# Antibody variants against a Leptospira PIN domain toxin

The target was a PIN domain protein from Leptospira, the toxin component of a toxin-antitoxin system. Its site combined a short stretch of strand with neighboring helices and loops, presenting both charged and hydrophobic side chains.

Target sequence: MPANLLADGNVDIRIVRELGNFGYIVHSISEDYKGLSDYQIIQLAKRLDSVILTLDKDFGEWVFSHKEDSLGVIFLRYDAKEYQKITVSLTKLLELHDVNLKGKFAILTLTKVRIREIHL

Starting antibody Fv: VH: QVQLVQSGAEVKKPGSSVKVSCKASGGDLSRAIISWVRQAPGQGLEYLGEVILRSGKTNYNKKFKGRVTITADKSTSTAYMELSSLRSEDTAVYYCARGNLYRVFVPEQKYYWGQGTMVTVSS VL: DVVMTQSPLSLPVTLGQPASISCRSSQSELHSNVNNFLNWFQQRPGQSPRRLIYKVSNRDSGVPDRFSGSGSGTDFTLKISRVEAEDVGVYYCMQILPTTDTFGQGTKLEIK

This is the structural model for those sequences.
Amino acid sequence: MPANLLADGNVDIRIVRELGNFGYIVHSISEDYKGLSDYQIIQLAKRLDSVILTLDKDFGEWVFSHKEDSLGVIFLRYDAKEYQKITVSLTKLLELHDVNLKGKFAILTLTKVRIREIHL
Amino acid sequence: QVQLVQSGAEVKKPGSSVKVSCKASGGDLSRAIISWVRQAPGQGLEYLGEVILRSGKTNYNKKFKGRVTITADKSTSTAYMELSSLRSEDTAVYYCARGNLYRVFVPEQKYYWGQGTMVTVSS
Amino acid sequence: DVVMTQSPLSLPVTLGQPASISCRSSQSELHSNVNNFLNWFQQRPGQSPRRLIYKVSNRDSGVPDRFSGSGSGTDFTLKISRVEAEDVGVYYCMQILPTTDTFGQGTKLEIK
């Protein structure tokens, strides 16, 4: 089953819409959940059974420092003009059937992915 | 069409447990969330928790955490709610209700309710 | 803990007259976008609840247009423009929060 996604407020809405067109369930902080604290975003992601998408390294480090082992986080690192290419890279990551992203922090660029465990 | 069918009424003694089932059919079951809500006689509605059918991921009202266990069998599209250490104040009608994991902007889904299951706890 | 407070708890109304039900959330720290996950339910005597309104103001399919919802922030209102005999029952607001759902205590609508 494809992962559900929660896009942080800094994620380009065009990425959100393209993922939706590919059939992913994508919840958008910028469209529907503005003003949540980082803690509330984490609780919402848990409730919605969603992997968090973000461009904010500090948010990813917050998840790491609080050892949220039930969450998955994908940090996108790309040049903003290349949003279509990073979306393609993201769909390839999400289509990997044997990759469980819960409890993991993934750094995704146009060409590679780096995955770490979020330890308690 | 969406349908939720619950197990039948139960009479229980204090200190025992009850397990109520809710079988979901119709619509896109891969996105279904089954919520449990109770209503004591003459009282209002109270949220207990929920389960996402496809993943088994649960969420609980913390008032009931520790006494309520919610599970899902995705092969039968059935959710279960088990309430332990029953007391007389747990006498209520227990409802399941269905929502779906759609994007927030897809408003057409209906929020469907089961018929209710009366649980009576008496000594 | 978030509490949803409904007013009034009992609402006698003359047939054909308007009715208004208030729901107030104790959760004031969220922005209106999140607070707007506010639903209204109707429970007719002896029946399961049914959703009337989702996300403050959106009527479900099959709900008469005499029902309307409004509000923002912490204050929300359900209105019935012209009460009919079939509208008798108990009305509940419910706020969906990041961690839980919370119902108001209900408003019993009666024909006087």

All structures and effects on binding came from computation, and none was measured in an experiment. Antibody residues carry the prefix H: (heavy) or L: (light) and are numbered sequentially along each chain; target residues have no prefix. Each design was compared with the parent sequence, meaning the best one up to that point.

## Design 1

H:Leu101Phe and H:Arg103Trp altered CDR-H3, where the leucine had grazed Asn4, Ile25 and Leu48 and the arginine had formed a salt bridge with Glu31. The predicted effect was negative, and both edits were dropped. The tryptophan rested on Tyr33, while the phenylalanine scarcely reached Arg47. Aromatic packing may not have repaid the lost charge pair.

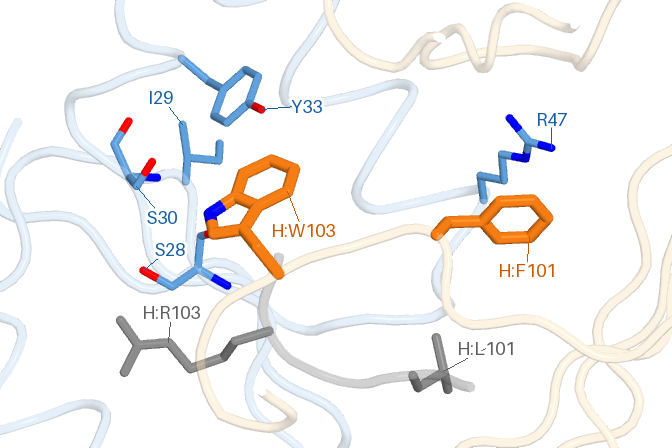
H:Arg103Trp and H:Leu101Phe near Tyr33 and Arg47, with old side chains (gray) overlaid on the new pose, new ones in orange and target residues in blue. Here and below, any dashes link polar atoms that lie close in one sampled model; the text goes by what most predictions agree on, which may be fewer bonds.

## Design 2

H:Glu50Tyr and H:Asn59Gln changed CDR-H2 partners of Arg47: the glutamate had paired with its charge, and the asparagine had packed against it. Predicted binding was greatly reduced, and the parent sequence stood. The variant could not be placed reliably on the target, so loss of the salt bridge was only a plausible cause.

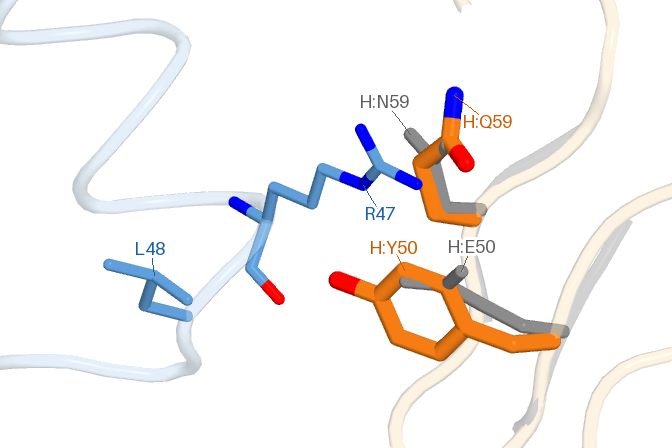
H:Glu50Tyr and H:Asn59Gln overlaid on the earlier pose, beside Arg47 and Leu48.

## Design 3

CDR-L1 received L:Asn33Gly and L:Phe37Gln. The asparagine had hydrogen-bonded to the backbone of Glu31 and Tyr33 and touched Asp32; the phenylalanine had lain against Asp32 and Tyr33. The pair was computed to be favorable and entered the parent sequence.

The glutamine kept the phenylalanine's contacts, the glycine only brushed Lys34 and Gly35, and L:Asn36 took over the bond to the Glu31 backbone. CDR-H3 also gained packing on Ile13 and Val16. Smaller side chains may have let the loops settle differently, though neither edit was tested alone.

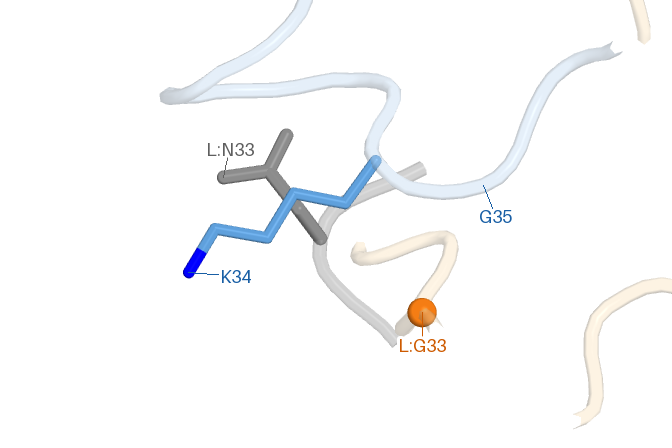
L:Asn33Gly near Lys34 and Gly35, with the old binder overlaid on the new pose.

## Design 4

H:Arg54His and L:Leu30Asp replaced residues that had rested on Met1 and Gly35, respectively. Predicted binding was essentially unchanged, and neither edit was adopted. The histidine still met Met1, the aspartate lay at the fringe of Gln40, and L:Asn35 gained contact with Tyr33. Both edited positions appeared tolerant.

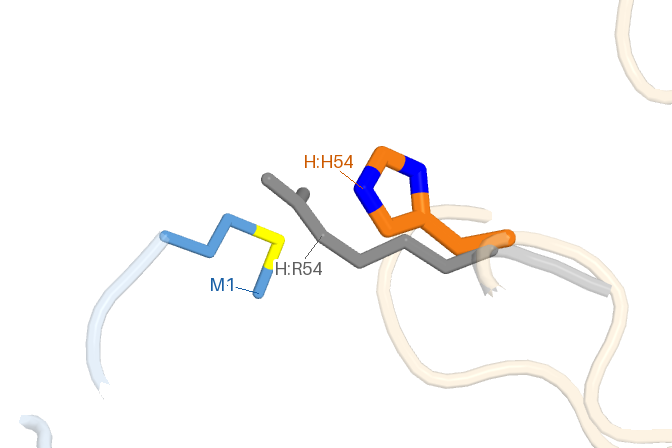
H:Arg54His beside Met1.

## Design 5

H:Glu50Leu replaced the glutamate paired with Arg47, and H:Arg54Lys the arginine lying against Met1. The predicted effect was strongly negative, so both were discarded. No dependable pose emerged. Because heavy position 54 had accepted histidine, the likelier cause was a hydrocarbon side chain where Arg47 had met a negative charge.

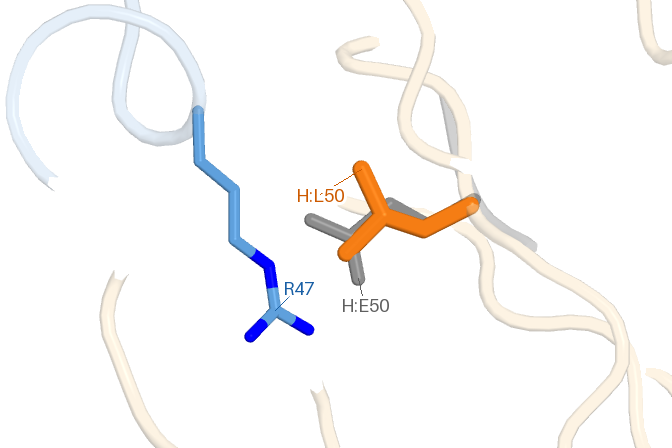
H:Glu50Leu overlaid on the earlier pose, beside Arg47.

## Design 6

H:Tyr102Ile and H:Phe105Gly removed aromatic rings from CDR-H3. The tyrosine had contacted His27 and hydrogen-bonded to Asp32, while the phenylalanine had covered Ile13, Arg17 and Glu31. Predicted binding was improved, and both edits were carried forward.

The isoleucine packed against His27, and its backbone hydrogen-bonded to that residue and to the backbone of Val26. H:Gly105 made no lasting contact, but L:Gly33 gained a backbone bond with Gly35. Shedding bulk probably helped CDR-H3 lie along the target strand.

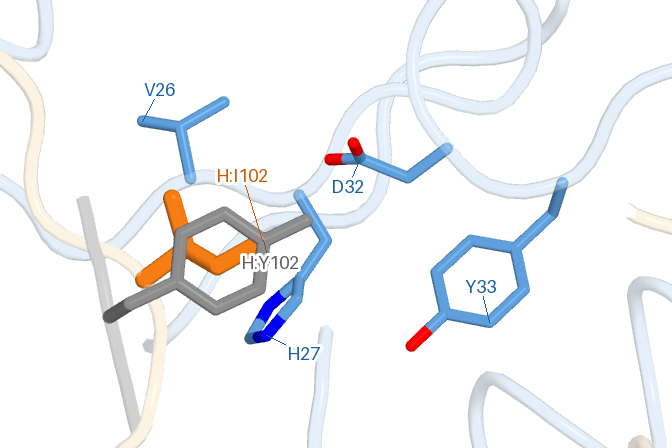
H:Tyr102Ile with Val26, His27, Asp32 and Tyr33.

## Design 7

H:Asn59Tyr altered a neighbor of Arg47, and L:Pro98Gly removed a CDR-L3 proline seated on Leu36 and Gln40. The combination was computed to be highly unfavorable and was not kept. The tyrosine still touched Arg47 and hydrogen-bonded to Gln43, but the glycine only skimmed the surface. Hydrogen bonds to Asp49, Lys46 and Gly35 disappeared elsewhere. Added bulk, the loss of proline's rigidity, or both may have disturbed the fit.

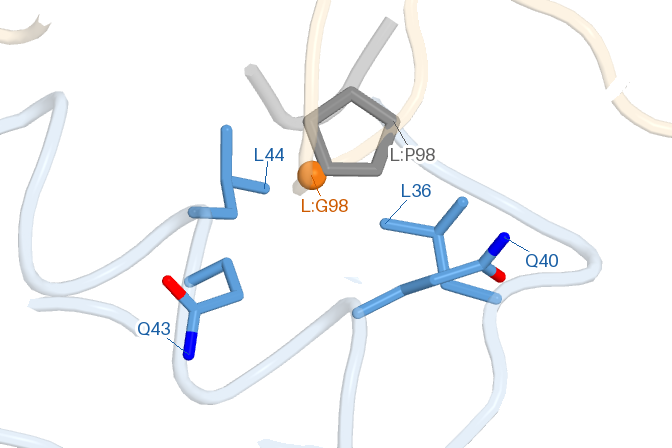
L:Pro98Gly with Leu36, Gln40, Gln43 and Leu44.

## Design 8

H:Ile102Val shortened the residue bonded to Val26 and His27, and L:Asp101Gly replaced an aspartate that had formed a salt bridge with Arg47. Predicted binding was reduced, leaving the parent sequence in place. Valine preserved the strand contacts, whereas glycine hardly reached Arg47, and the bond between L:Gly33 and Gly35 was lost. The missing charge was the more likely explanation.

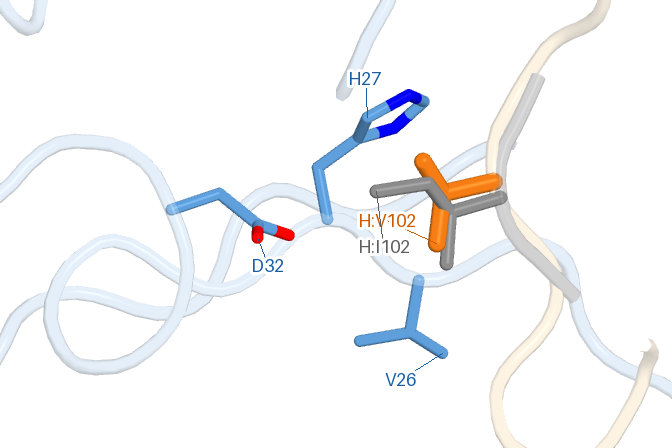
H:Ile102Val with Val26, His27 and Asp32.

## Design 9

H:Arg103Ser replaced an arginine then lying against Gly23, and L:Pro98Trp the proline on Leu36 and Gln40. With a negative predicted effect, the pair was set aside. The tryptophan extended its packing to Gln43 and Leu44, and the serine hydrogen-bonded to the backbone of Tyr24 and Val26. Backbone pairing with Val26 shifted from H:Ile102 to H:Val104. These contacts did not readily explain the decline.

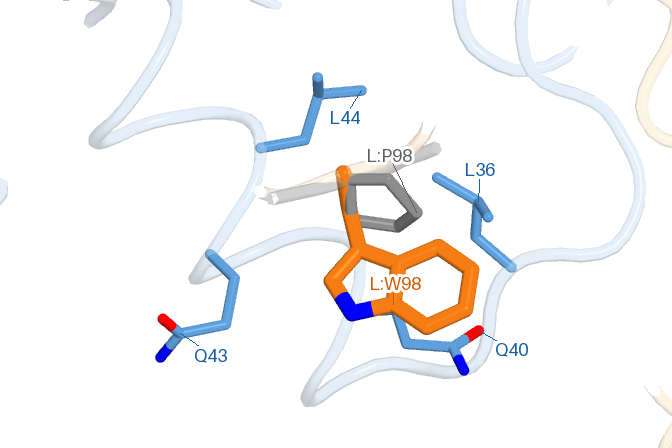
L:Pro98Trp with Leu36, Gln40, Gln43 and Leu44.

## Design 10

H:Ile102Tyr and L:Gln37Phe restored starting residues where isoleucine had engaged Val26 and His27 and glutamine had touched Tyr33. The edits were computed to be unfavorable and were dropped. The tyrosine held His27, and the phenylalanine met Asp32 and Tyr33, but the backbone bonds with Val26 and Gly35 were gone. The rings may have hindered close approach of the loops.

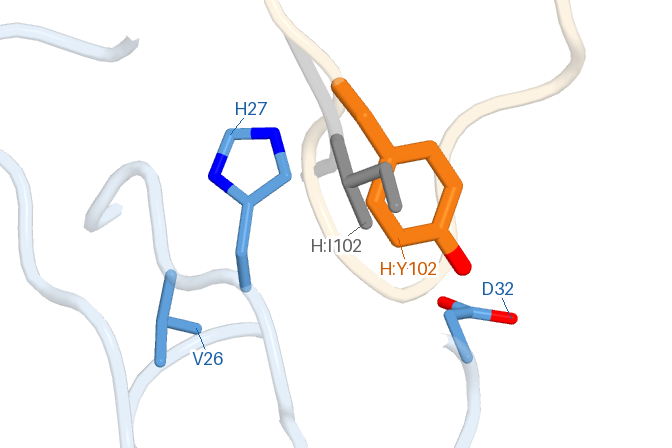
H:Ile102Tyr with Val26, His27 and Asp32.

## Design 11

H:Arg31Asn changed a CDR-H1 residue resting on Ile25, and L:Asp101Glu lengthened an acid paired with Arg47. The predicted effect was negative, and the parent sequence was retained. Both new residues kept those contacts, yet H:Tyr47 lost its hydrogen bond to Arg47, and H:Ile102 its bond with Val26. The geometry around Arg47 may have mattered as well as charge, although the CDR-H1 edit could also have contributed.

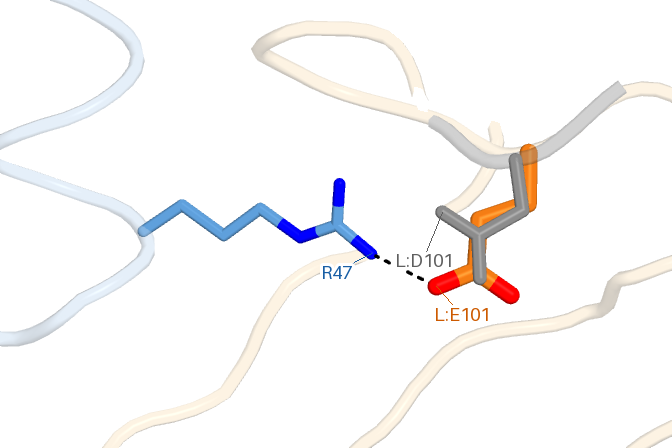
L:Asp101Glu beside Arg47.

## Design 12

H:Ser30Gly and H:Val104Gly replaced a serine that had grazed Ile25 and a valine that had leaned on Arg17. The predicted effect was positive, and both joined the parent sequence.

H:Gly30 made no persistent contact. The backbone of H:Gly104 hydrogen-bonded to Arg17 and to the Val26 backbone, while L:Lys55 gained packing on Asp32. Glycine's small size and flexibility plausibly extended the pairing with the strand, though the edits were not separated.

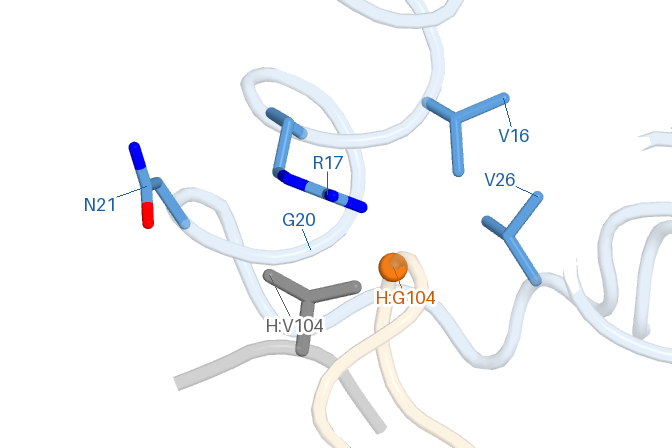
H:Val104Gly with Val16, Arg17, Gly20, Asn21 and Val26.

## Design 13

H:Glu50Tyr was combined with H:Arg103His. The glutamate had formed its salt bridge with Arg47; the arginine had touched Gly23 and Ile25 and hydrogen-bonded to the Gly23 backbone. Predicted binding was sharply reduced, and neither edit was kept.

The tyrosine packed against Arg47 and bonded to its backbone, and the histidine bonded to the backbone of Gly20, Gly23 and Tyr24. Contacts with Leu48, Lys46 and His27 were lost elsewhere. Neutral hydrogen bonds apparently could not replace the charge pair, consistent with designs 2 and 5.

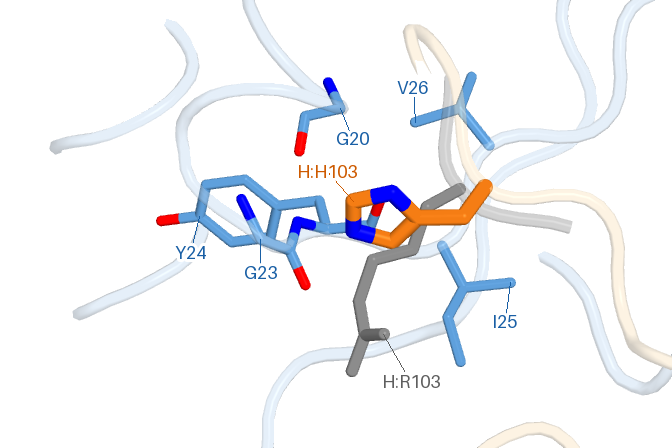
H:Arg103His with Gly20, Gly23, Tyr24, Ile25 and Val26.

## Design 14

H:Arg54Val replaced an arginine that had touched Met1 and hydrogen-bonded to Asn4, and L:His31Ser a histidine with no stable target contact. The edits left predicted binding about the same and were not adopted. Valine only brushed Met1, and serine found no regular partner, suggesting that neither position contributed much.

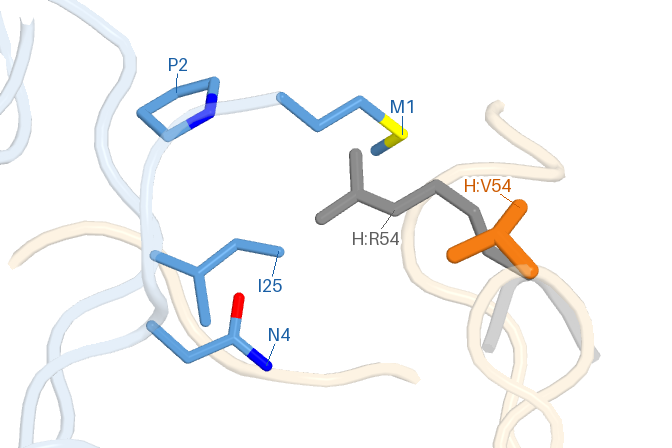
H:Arg54Val with Met1, Pro2, Asn4 and Ile25.

## Design 15

H:Gly104Leu added a side chain where the backbone had bonded to Arg17 and Val26, and L:His31Val replaced the unengaged histidine. This design was computed to be unfavorable, so the parent sequence stood. Leucine packed against Val16 but gave up those hydrogen bonds, while valine stayed unengaged. Close backbone approach at heavy position 104 seemed worth more than hydrophobic contact.

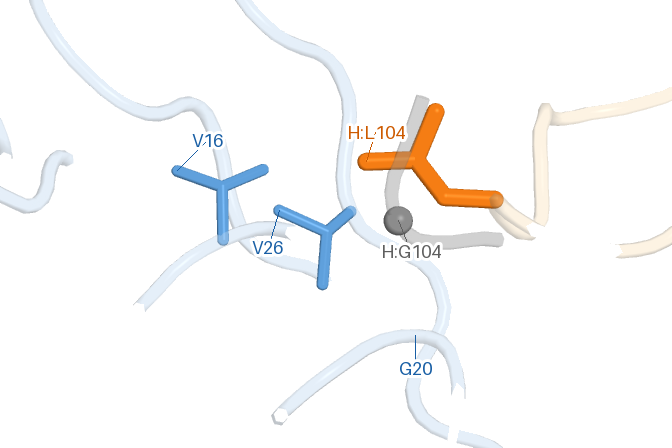
H:Gly104Leu with Val16, Gly20 and Val26.

## The final design and the target's preferences

Design 12 was the best overall, with a confidently modelled interface and predicted binding greatly improved over the start. It carried H:Ser30Gly, H:Tyr102Ile, H:Val104Gly, H:Phe105Gly, L:Asn33Gly and L:Phe37Gln.

Final sequence: VH: QVQLVQSGAEVKKPGSSVKVSCKASGGDLGRAIISWVRQAPGQGLEYLGEVILRSGKTNYNKKFKGRVTITADKSTSTAYMELSSLRSEDTAVYYCARGNLIRGGVPEQKYYWGQGTMVTVSS VL: DVVMTQSPLSLPVTLGQPASISCRSSQSELHSGVNNQLNWFQQRPGQSPRRLIYKVSNRDSGVPDRFSGSGSGTDFTLKISRVEAEDVGVYYCMQILPTTDTFGQGTKLEIK

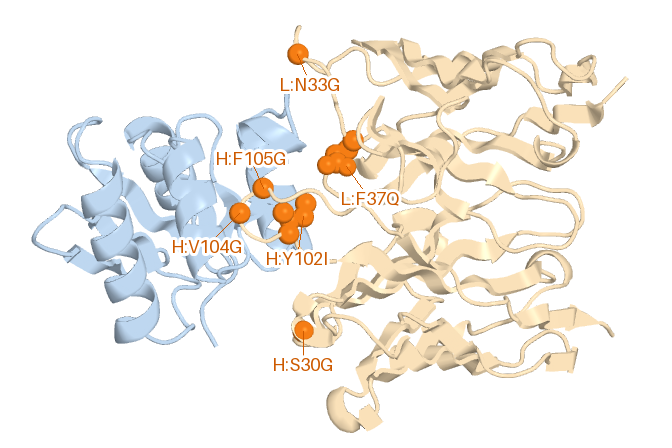
The final complex, with the target in pale blue, the binder in pale orange and side chains that differ from the start as orange spheres.

Because edits came in pairs, preferences at single positions remained inferences. Above all, the predictions favored acids around Arg47: H:Glu50 and L:Asp101, supported by H:Tyr47, H:Asn59 and the backbones of L:Leu97 and L:Thr100. Nearby, they favored proline at light position 98, against Leu36 and Gln40.

Along the Val26 and His27 strand, they favored a CDR-H3 able to bond through its backbone, with isoleucine at 102, arginine retained at 103, and glycine at 104 and 105. Around Glu31, Asp32 and Tyr33, the favored surface was polar, formed by L:Asn36, L:Gln37 and L:Lys55, with glycine at light position 33. Heavy position 54 appeared permissive.

The changes to avoid, by these predictions, were removing either acid beside Arg47, replacing the CDR-L3 proline, and putting bulky side chains where CDR-H3 approached the strand through its backbone.